The most distinctive residue at this site was a glutamate on one of the target's helices, held between two arginines of the starting nanobody. It shared that helix with an alanine, a valine and an arginine, close to a pair of phenylalanines and to loops carrying aspartates. The target was an ArsR family transcriptional regulator from Halopelagius.

Target sequence: MNSGSSQPVDERFTAFADASRRTILSTLCERSSGDGAPAVSIETLTTELASDGGRDDPDGRADGGRVPGGRSPSADAKVELVHVHLPALERAGLAERDDGRVRLVEDPAVVERGLELAETFR

Starting nanobody (VHH): QVQLVESGGGLVQAGGSLRLSCAASGFAVSLAATYWYRQAPGKEREWVAAITAGRGRTRYADSVKGRFTISRDNAKNTVYLQMNSLKPEDTAVYYCNVRLFVGIFEPEKYWGQGTQVTVSA

Computed backbone of the complex, before any changes:
Amino acid sequence: MNSGSSQPVDERFTAFADASRRTILSTLCERSSGDGAPAVSIETLTTELASDGGRDDPDGRADGGRVPGGRSPSADAKVELVHVHLPALERAGLAERDDGRVRLVEDPAVVERGLELAETFR
Amino acid sequence: QVQLVESGGGLVQAGGSLRLSCAASGFAVSLAATYWYRQAPGKEREWVAAITAGRGRTRYADSVKGRFTISRDNAKNTVYLQMNSLKPEDTAVYYCNVRLFVGIFEPEKYWGQGTQVTVSA
Repeated sequence: MNSGSSQPVDERFTAFADASRRTILSTLCERSSGDGAPAVSIETLTTELASDGGRDDPDGRADGGRVPGGRSPSADAKVELVHVHLPALERAGLAERDDGRVRLVEDPAVVERGLELAETFR
Repeated sequence: QVQLVESGGGLVQAGGSLRLSCAASGFAVSLAATYWYRQAPGKEREWVAAITAGRGRTRYADSVKGRFTISRDNAKNTVYLQMNSLKPEDTAVYYCNVRLFVGIFEPEKYWGQGTQVTVSA
């Protein structure tokens, strides 16, 4: 198991800087045991990202940034997960893919620390 | 120098309650993430509950949600596990474990010696 201590600190801060990646990491932490990191399917993570995106909200989110390329079928969320977010989490030594599933490779306590630091900054 | 001492275990009937304590020395519990684990005879150790450093966000294994509560008392430098509605399958040695951060993302892990909980039918 990768202890994570060999990863550049900049990659880790970059990984935690994105709200979608924080949702992914939070989901992995909630599903992991304290000792281990059960794998979570890409489909489950895609669903979490799609619902977190909130795009068809009736009152129209001005703050969420965004503009609607964000009508969010699962397909758009899956593309971002697979091609943007998972590579960033892997470079940071936080998660890895195995056969359509994703697991933490870092101690959940380290991941929770990063999530708390990101919240404190706001 | 870092030490964790669990206490509060014992024999209790099903439906009863116990409160476990994990008393820490050598560091402040508010600066560490604390985990409770348990291990029944012949089984692998399993995670039970966690409380984060700082703000103290809590997480629980599905098998104990709604029955167990983890909490922290910074003045006594102690973490607690309140166990209610105990079942015979909760019988195990319970251990506390801390992740004490020596760098931004670098934890050191420390274990207590464990306390026995036995729940009779």

All structures and outcomes here were computed, with a model's assessment of the interface standing in for an assay. Residues are numbered sequentially along each chain, not by an antibody scheme.

In the starting model, the nanobody's CDR2 faced that glutamate, Glu112, and nearby Glu116. CDR3 reached the target's Asp107, Val110, Phe13 and Phe16, while framework residues Tyr37 and Trp47 met the target loop from Ser33 to Asp35. Each variant was compared with the baseline, meaning the best design so far. Edits always refer to the nanobody.

## Variant 1: positions 57, 99 and 109

Changing arginine 57 to asparagine, arginine 99 to lysine and lysine 109 to aspartate sharply decreased predicted affinity. In the baseline, Arg57 in CDR2 formed a salt bridge with the target's Glu112, and Arg99 and Lys109 in CDR3 paired with its Asp107. The variant had no reliable docking arrangement. Removing positive charge and introducing an acid near Asp107 plausibly suited this acidic surface poorly, but the edits could not be separated.

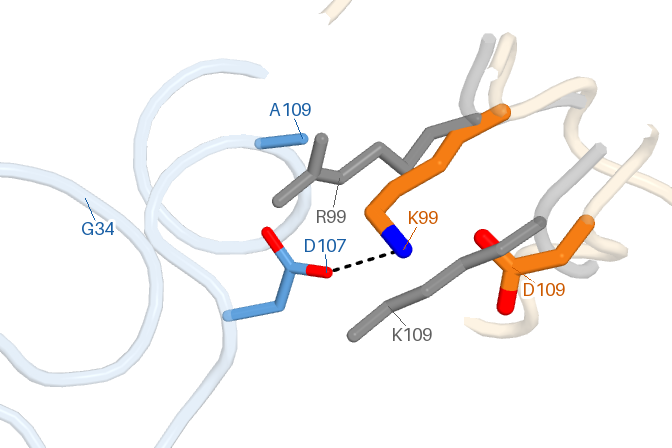
Arginine 99 to lysine and lysine 109 to aspartate near target Gly34, Asp107 and Ala109, with old side chains gray, new ones orange and target residues blue. Dashes in these pictures mark polar contacts in a single prediction; some don't hold up in repeat predictions, and the text doesn't count them.

## Variant 2: positions 57, 99 and 105

With arginine 57 to tyrosine, arginine 99 to tyrosine and phenylalanine 105 to isoleucine, the nanobody was predicted to bind far worse. Tyrosines cannot replace the salt bridges to Glu112 and Asp107. Isoleucine also offers less surface than Phe105 in CDR3, which had rested against the target's Arg12, Phe13, Phe16 and Val110. Any of these could have mattered, and the model could not place the variant with confidence.

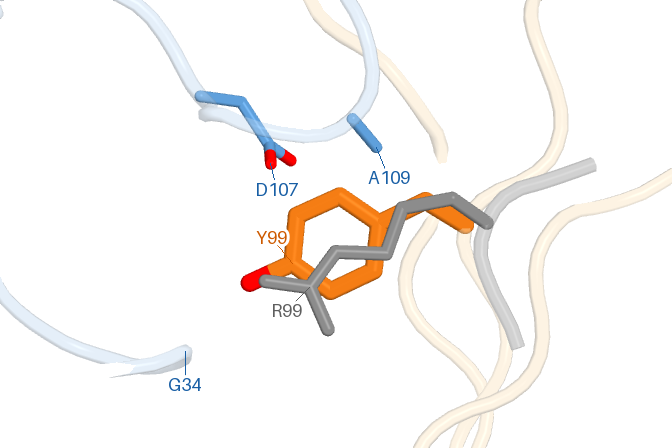
Arginine 99 to tyrosine, overlaid on the baseline pose beside target Gly34, Asp107 and Ala109.

## Variant 3: position 55

Arginine 55 to glycine, on its own, had a strongly negative predicted effect. This CDR2 arginine had only grazed the target's Glu116, yet without it no convincing complex emerged. Longer-range attraction or loop shape might have been involved, but the contacts did not explain so large a drop.

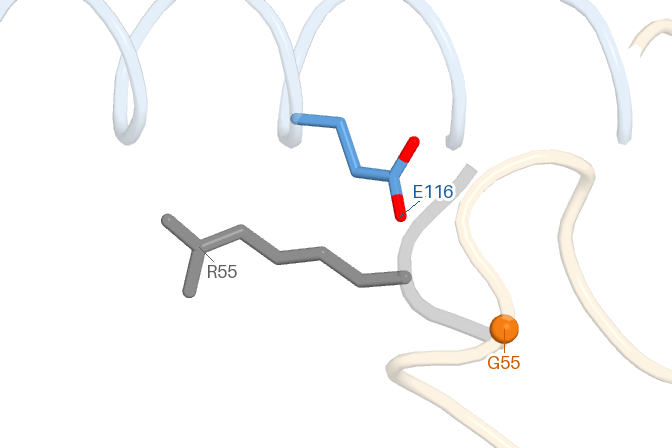
Arginine 55 to glycine, overlaid on the baseline pose beside target Glu116.

## Variant 4: positions 55, 59 and 104

The combination of arginine 55 to tyrosine, arginine 59 to valine and isoleucine 104 to tyrosine came out far behind in the prediction. Arg59 in CDR2 had linked two target helices, hydrogen bonding to the Cys29 backbone and pairing with Glu112, and a valine side chain can do neither. Ile104 in CDR3 had lain against the target's Phe13 and Leu117. With no dependable pose for the variant, the share of each edit stayed unknown.

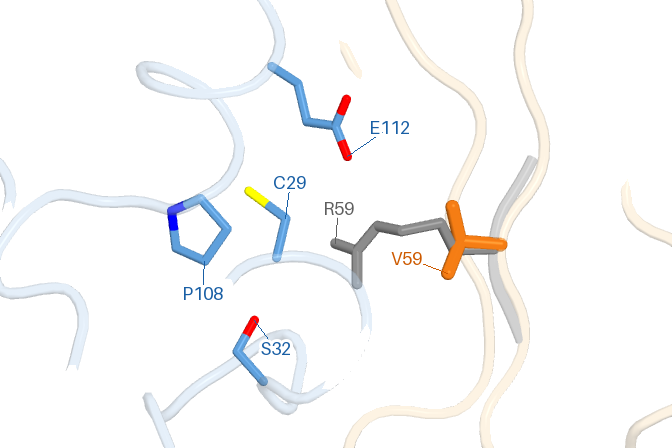
Arginine 59 to valine, overlaid on the baseline pose among target Cys29, Ser32, Pro108 and Glu112.

## Variant 5: positions 53, 55 and 105

Predicted affinity increased with alanine 53 to valine, arginine 55 to glycine and phenylalanine 105 to tryptophan. Trp105 kept the phenylalanine's contacts with Arg12, Phe13, Phe16 and Val110 and also reached the target's Gly114, suggesting that the larger ring filled this patch more fully. In CDR2, Val53 lightly touched the target's Arg113 as well as Glu116, Gly55 stayed marginal, and the Gly54 backbone gained a hydrogen bond to Glu116.

The glycine edit had been very damaging alone in the prediction, so its effect evidently depended on the accompanying edits. No one edit could take the credit, and all three were carried into the new baseline.

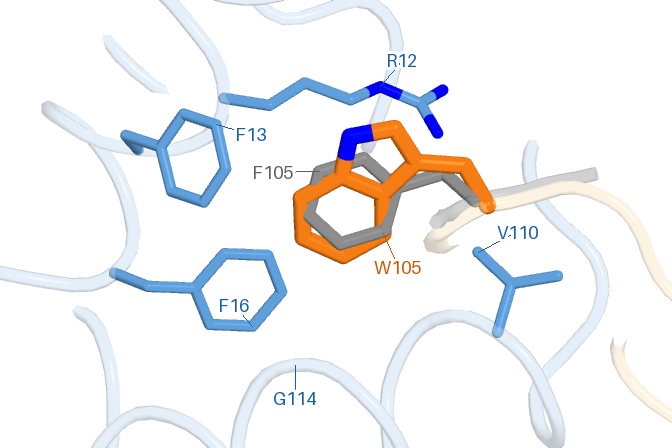
Phenylalanine 105 to tryptophan among target Arg12, Phe13, Phe16, Val110 and Gly114.

## Variant 6: positions 54, 57 and 59

Glycine 54 to phenylalanine, arginine 57 to threonine and arginine 59 to lysine were together predicted to be severely damaging. The model settled on no trustworthy arrangement. The edits replaced both arginines around the target's Glu112 and added a bulky ring where the backbone had bonded to Glu116. Lysine kept the charge at 59, but it lacks the broad guanidinium group that probably helped arginine reach both Cys29 and Glu112.

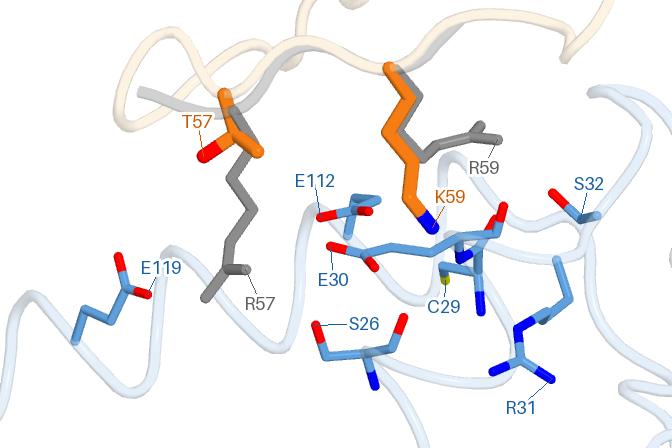
Arginine 59 to lysine and arginine 57 to threonine, overlaid on the baseline pose near target Cys29, Glu30, Glu112 and Glu119.

## Variant 7: positions 35, 57 and 101

Tyrosine 35 to phenylalanine, arginine 57 to lysine and phenylalanine 101 to tyrosine produced a large decrease in predicted affinity. Each looks conservative, but Tyr35 in CDR1 lost the hydroxyl available to hydrogen bond with the target's Ala109 backbone. Phe101 in CDR3 gained a hydroxyl where it had nestled against Ala109, Val110 and Arg113, and Glu112 was offered a shorter partner at 57. The pose became too uncertain to tell which mattered most.

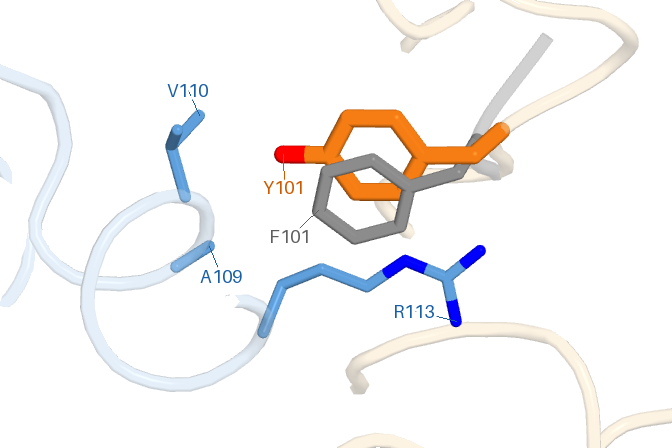
Phenylalanine 101 to tyrosine, overlaid on the baseline pose beside target Ala109, Val110 and Arg113.

## Variant 8: position 35

The nanobody was predicted to bind worse with tyrosine 35 to arginine. Tyrosine had packed against the target's Gly34 and Ala109 and hydrogen bonded to the Ala109 backbone, whereas arginine only brushed Pro108 and Ala109. A new bond from the nanobody's Gly56 backbone to Glu116 and added packing of Arg59 on Glu112 did not compensate. This spot seemed to prefer a rigid ring with a hydroxyl to a flexible charge.

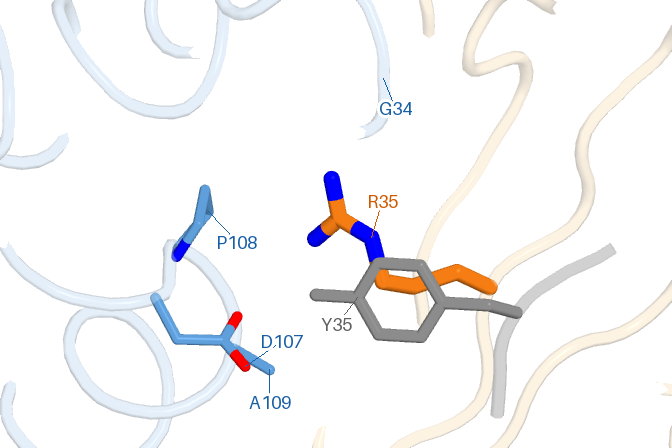
Tyrosine 35 to arginine near target Gly34, Asp107, Pro108 and Ala109.

## Variant 9: position 105

Tryptophan 105 to asparagine came out far behind in the prediction. The indole had spanned the target's Arg12, Phe13, Phe16, Val110 and Gly114, but asparagine held no consistent contact with the target. A small polar side chain presumably could not cover this largely hydrophobic patch.

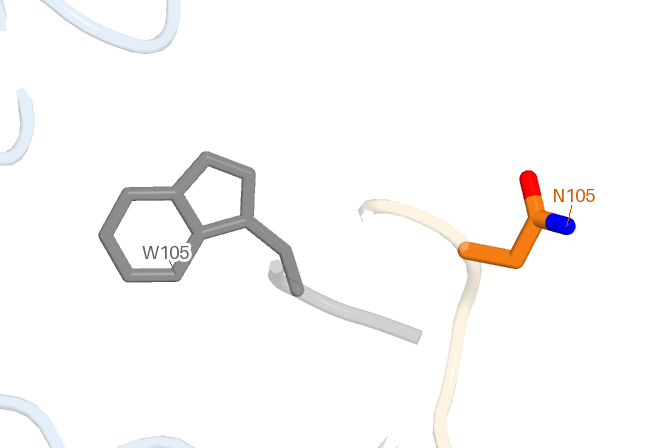
Tryptophan 105 to asparagine, with the baseline nanobody overlaid on the variant's pose.

## Variant 10: positions 57, 99 and 104

The predicted effect of arginine 57 to isoleucine, arginine 99 to lysine and isoleucine 104 to proline was negative. Ile57 gave up the Glu112 salt bridge and found no lasting contact. Lys99 preserved the bridges to the target's Asp35 and Asp107 but lost arginine's hydrogen bond to the Gly34 backbone. Position 104, only loosely engaged in this baseline, stayed that way.

Elsewhere, the nanobody's Tyr35 lost its bond to Ala109, while Tyr37 gained one to the Asp35 backbone and Val53 settled against Arg113. The lost polar contacts plausibly outweighed these gains, though no edit was isolated.

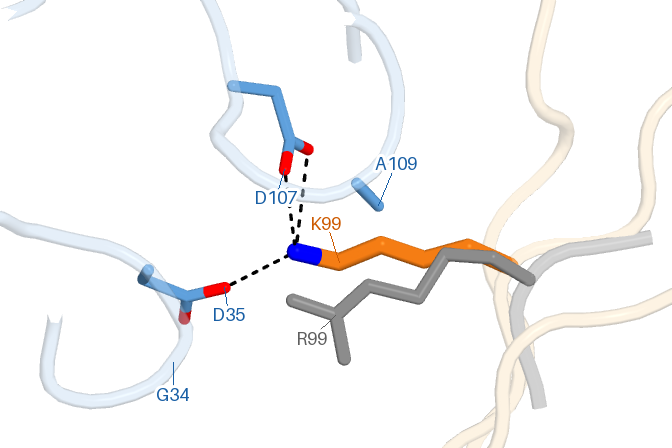
Arginine 99 to lysine among target Gly34, Asp35, Asp107 and Ala109.

## Variant 11: position 59

Arginine 59 to tyrosine decreased predicted affinity. The tyrosine still engaged the target, lying against Glu30 and Glu112 and hydrogen bonding to the latter. However, the salt bridge and the contacts with Cys29 were gone. A neutral hydrogen bond was apparently an incomplete substitute for a charged group linking both helices.

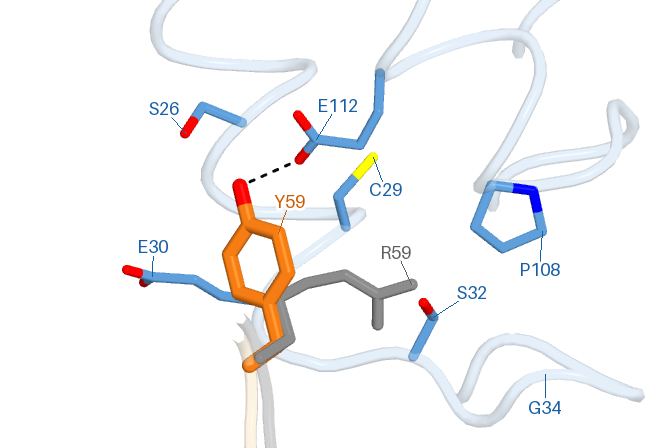
Arginine 59 to tyrosine near target Cys29, Glu30, Ser32 and Glu112.

## Variant 12: position 101

With phenylalanine 101 to threonine, the design was predicted to bind much worse. The ring had covered the target's Ala109, Val110 and Arg113, and without it the model found no reliable binding mode. Threonine was probably too small and polar for this stretch of helix.

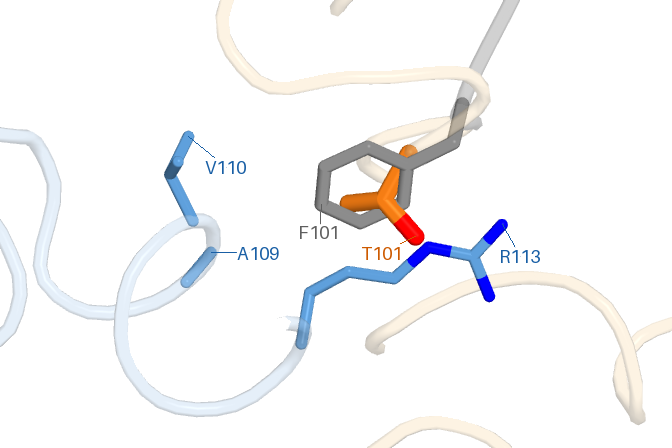
Phenylalanine 101 to threonine, overlaid on the baseline pose beside target Ala109, Val110 and Arg113.

## Variant 13: position 53

Valine 53 to asparagine was predicted to be damaging. Valine had made light contact with the target's Arg113 and Glu116, and asparagine kept only the latter. The neighboring Gly54 backbone also lost its bond to Glu116, suggesting that valine helped position the loop despite touching little itself.

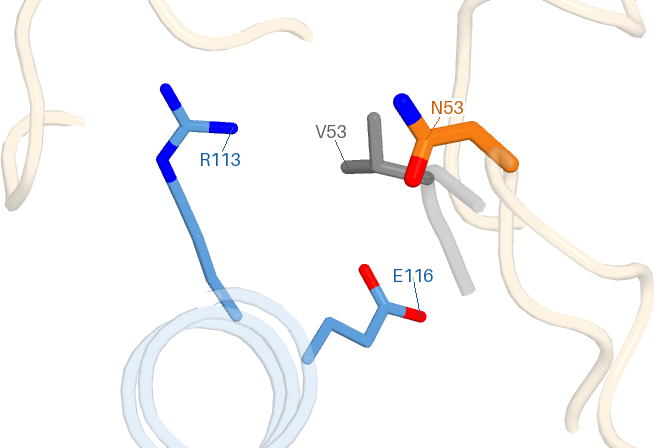
Valine 53 to asparagine beside target Arg113 and Glu116.

## Variant 14: position 54

Glycine 54 to valine came out behind in the prediction. Valine leaned against the target's Glu116, but the backbone hydrogen bond to that residue disappeared. Glycine's small size and flexibility likely let the main chain approach the carboxylate, which nonpolar packing served less well.

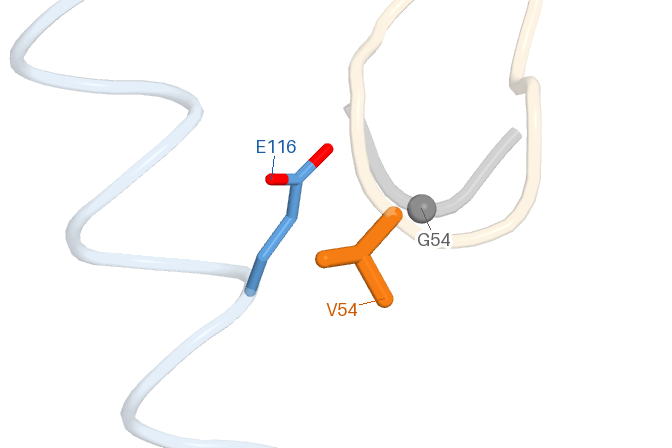
Glycine 54 to valine beside target Glu116.

## Variant 15: position 107

Proline 107 to isoleucine was predicted to be advantageous. This CDR3 proline had packed only against the target's Val110. Isoleucine kept that contact and extended to the target's Asp107, while Val53 in CDR2 came to rest on Arg113. The longer hydrophobic side chain may have improved the fit, and freeing the backbone from proline's ring could also have helped. The edit was carried into the baseline.

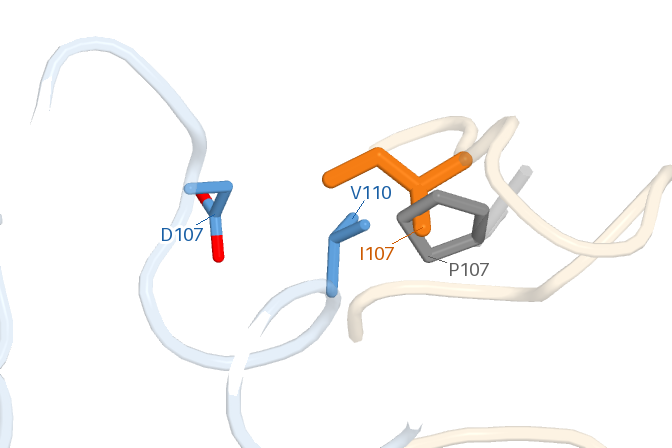
Proline 107 to isoleucine beside target Asp107 and Val110.

## Variant 16: position 33

Predicted affinity decreased with alanine 33 to methionine. In CDR1, alanine had just skimmed the target's Ala109, whereas methionine pressed against both Ala109 and Glu112. But the nanobody's Thr52 lost its packing on Glu116, and the backbones of Gly103 and Ile104 lost their hydrogen bonds to Arg113. The extra bulk seemed to buy local contact by displacing the neighboring loops.

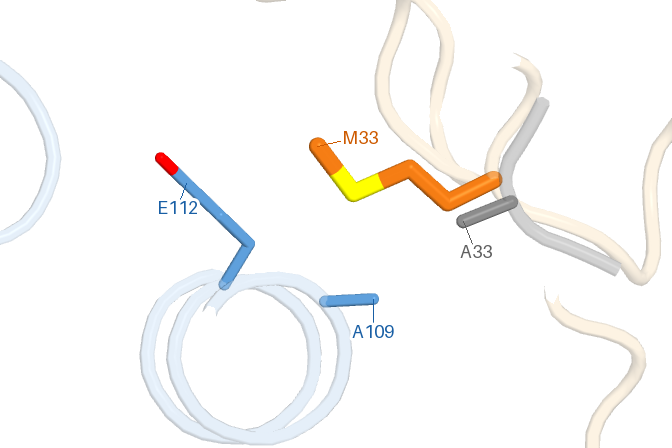
Alanine 33 to methionine beside target Ala109 and Glu112.

## Variant 17: positions 52, 53 and 54

Threonine 52 to aspartate, valine 53 to isoleucine and glycine 54 to arginine together had a negative predicted effect. Thr52 had packed against the target's Glu112 and Glu116 and hydrogen bonded to the latter, while aspartate put a like charge next to Glu116. Ile53 no longer rested on Arg113, and Arg54 exchanged the backbone bond to Glu116 for a hydrogen bond to the target's Thr120. Repulsion was a plausible contributor, though all three positions lost contacts.

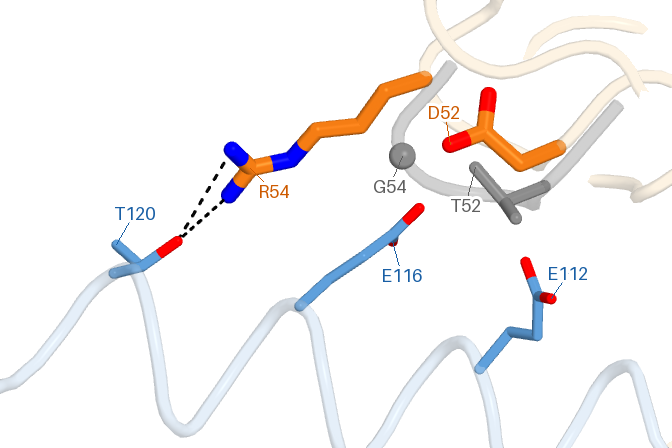
Threonine 52 to aspartate and glycine 54 to arginine near target Glu112, Glu116 and Thr120.

## The resulting design

The best design overall was variant 15, carrying alanine 53 to valine, arginine 55 to glycine, phenylalanine 105 to tryptophan and proline 107 to isoleucine. It was predicted to bind far better than the starting nanobody, with a confidently modelled interface.

Final sequence: QVQLVESGGGLVQAGGSLRLSCAASGFAVSLAATYWYRQAPGKEREWVAAITVGGGRTRYADSVKGRFTISRDNAKNTVYLQMNSLKPEDTAVYYCNVRLFVGIWEIEKYWGQGTQVTVSA

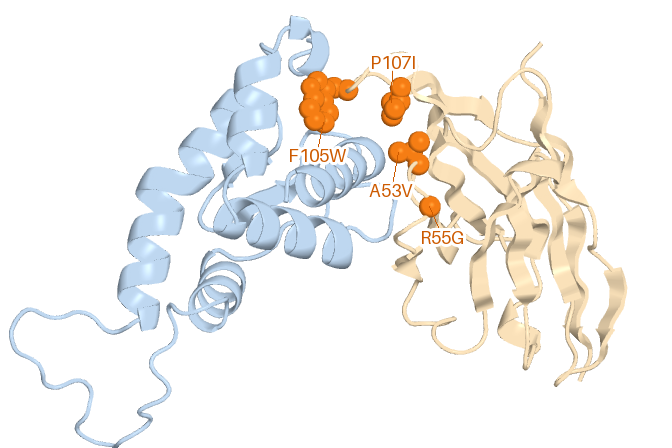
The final complex, with the target pale blue, the nanobody pale orange and side chains that differ from the start as orange spheres.

## What this target wants from a binder

The predictions favored large aromatics in CDR3: tryptophan at 105 over the target's Phe13, Phe16 and Val110, and phenylalanine at 101 against Val110 and Arg113. Hydrophobic isoleucine at 107 and valine at 53 supported them. Tyrosine at 35 supplied packing and a hydrogen bond at Ala109, while the unedited Tyr37 and Trp47 held the target loop from Ser33 to Asp35.

The acidic residues were best met by positive charge, with the nanobody's Arg57 and Arg59 at Glu112 and its Arg99 and Lys109 at Asp107. Of these, only Arg59 was tested alone. The target's Glu116 suited a compact CDR2, with Thr52 and the backbones of Gly54 and Gly56 providing hydrogen bonds.

The predictions argued against small polar residues at 101 or 105, asparagine at 53, arginine at 35, added bulk at 33 or 54, and probably acids facing Asp107 or Glu116. Glycine at 55 was favored only alongside Val53 and Trp105, so it should not be borrowed on its own.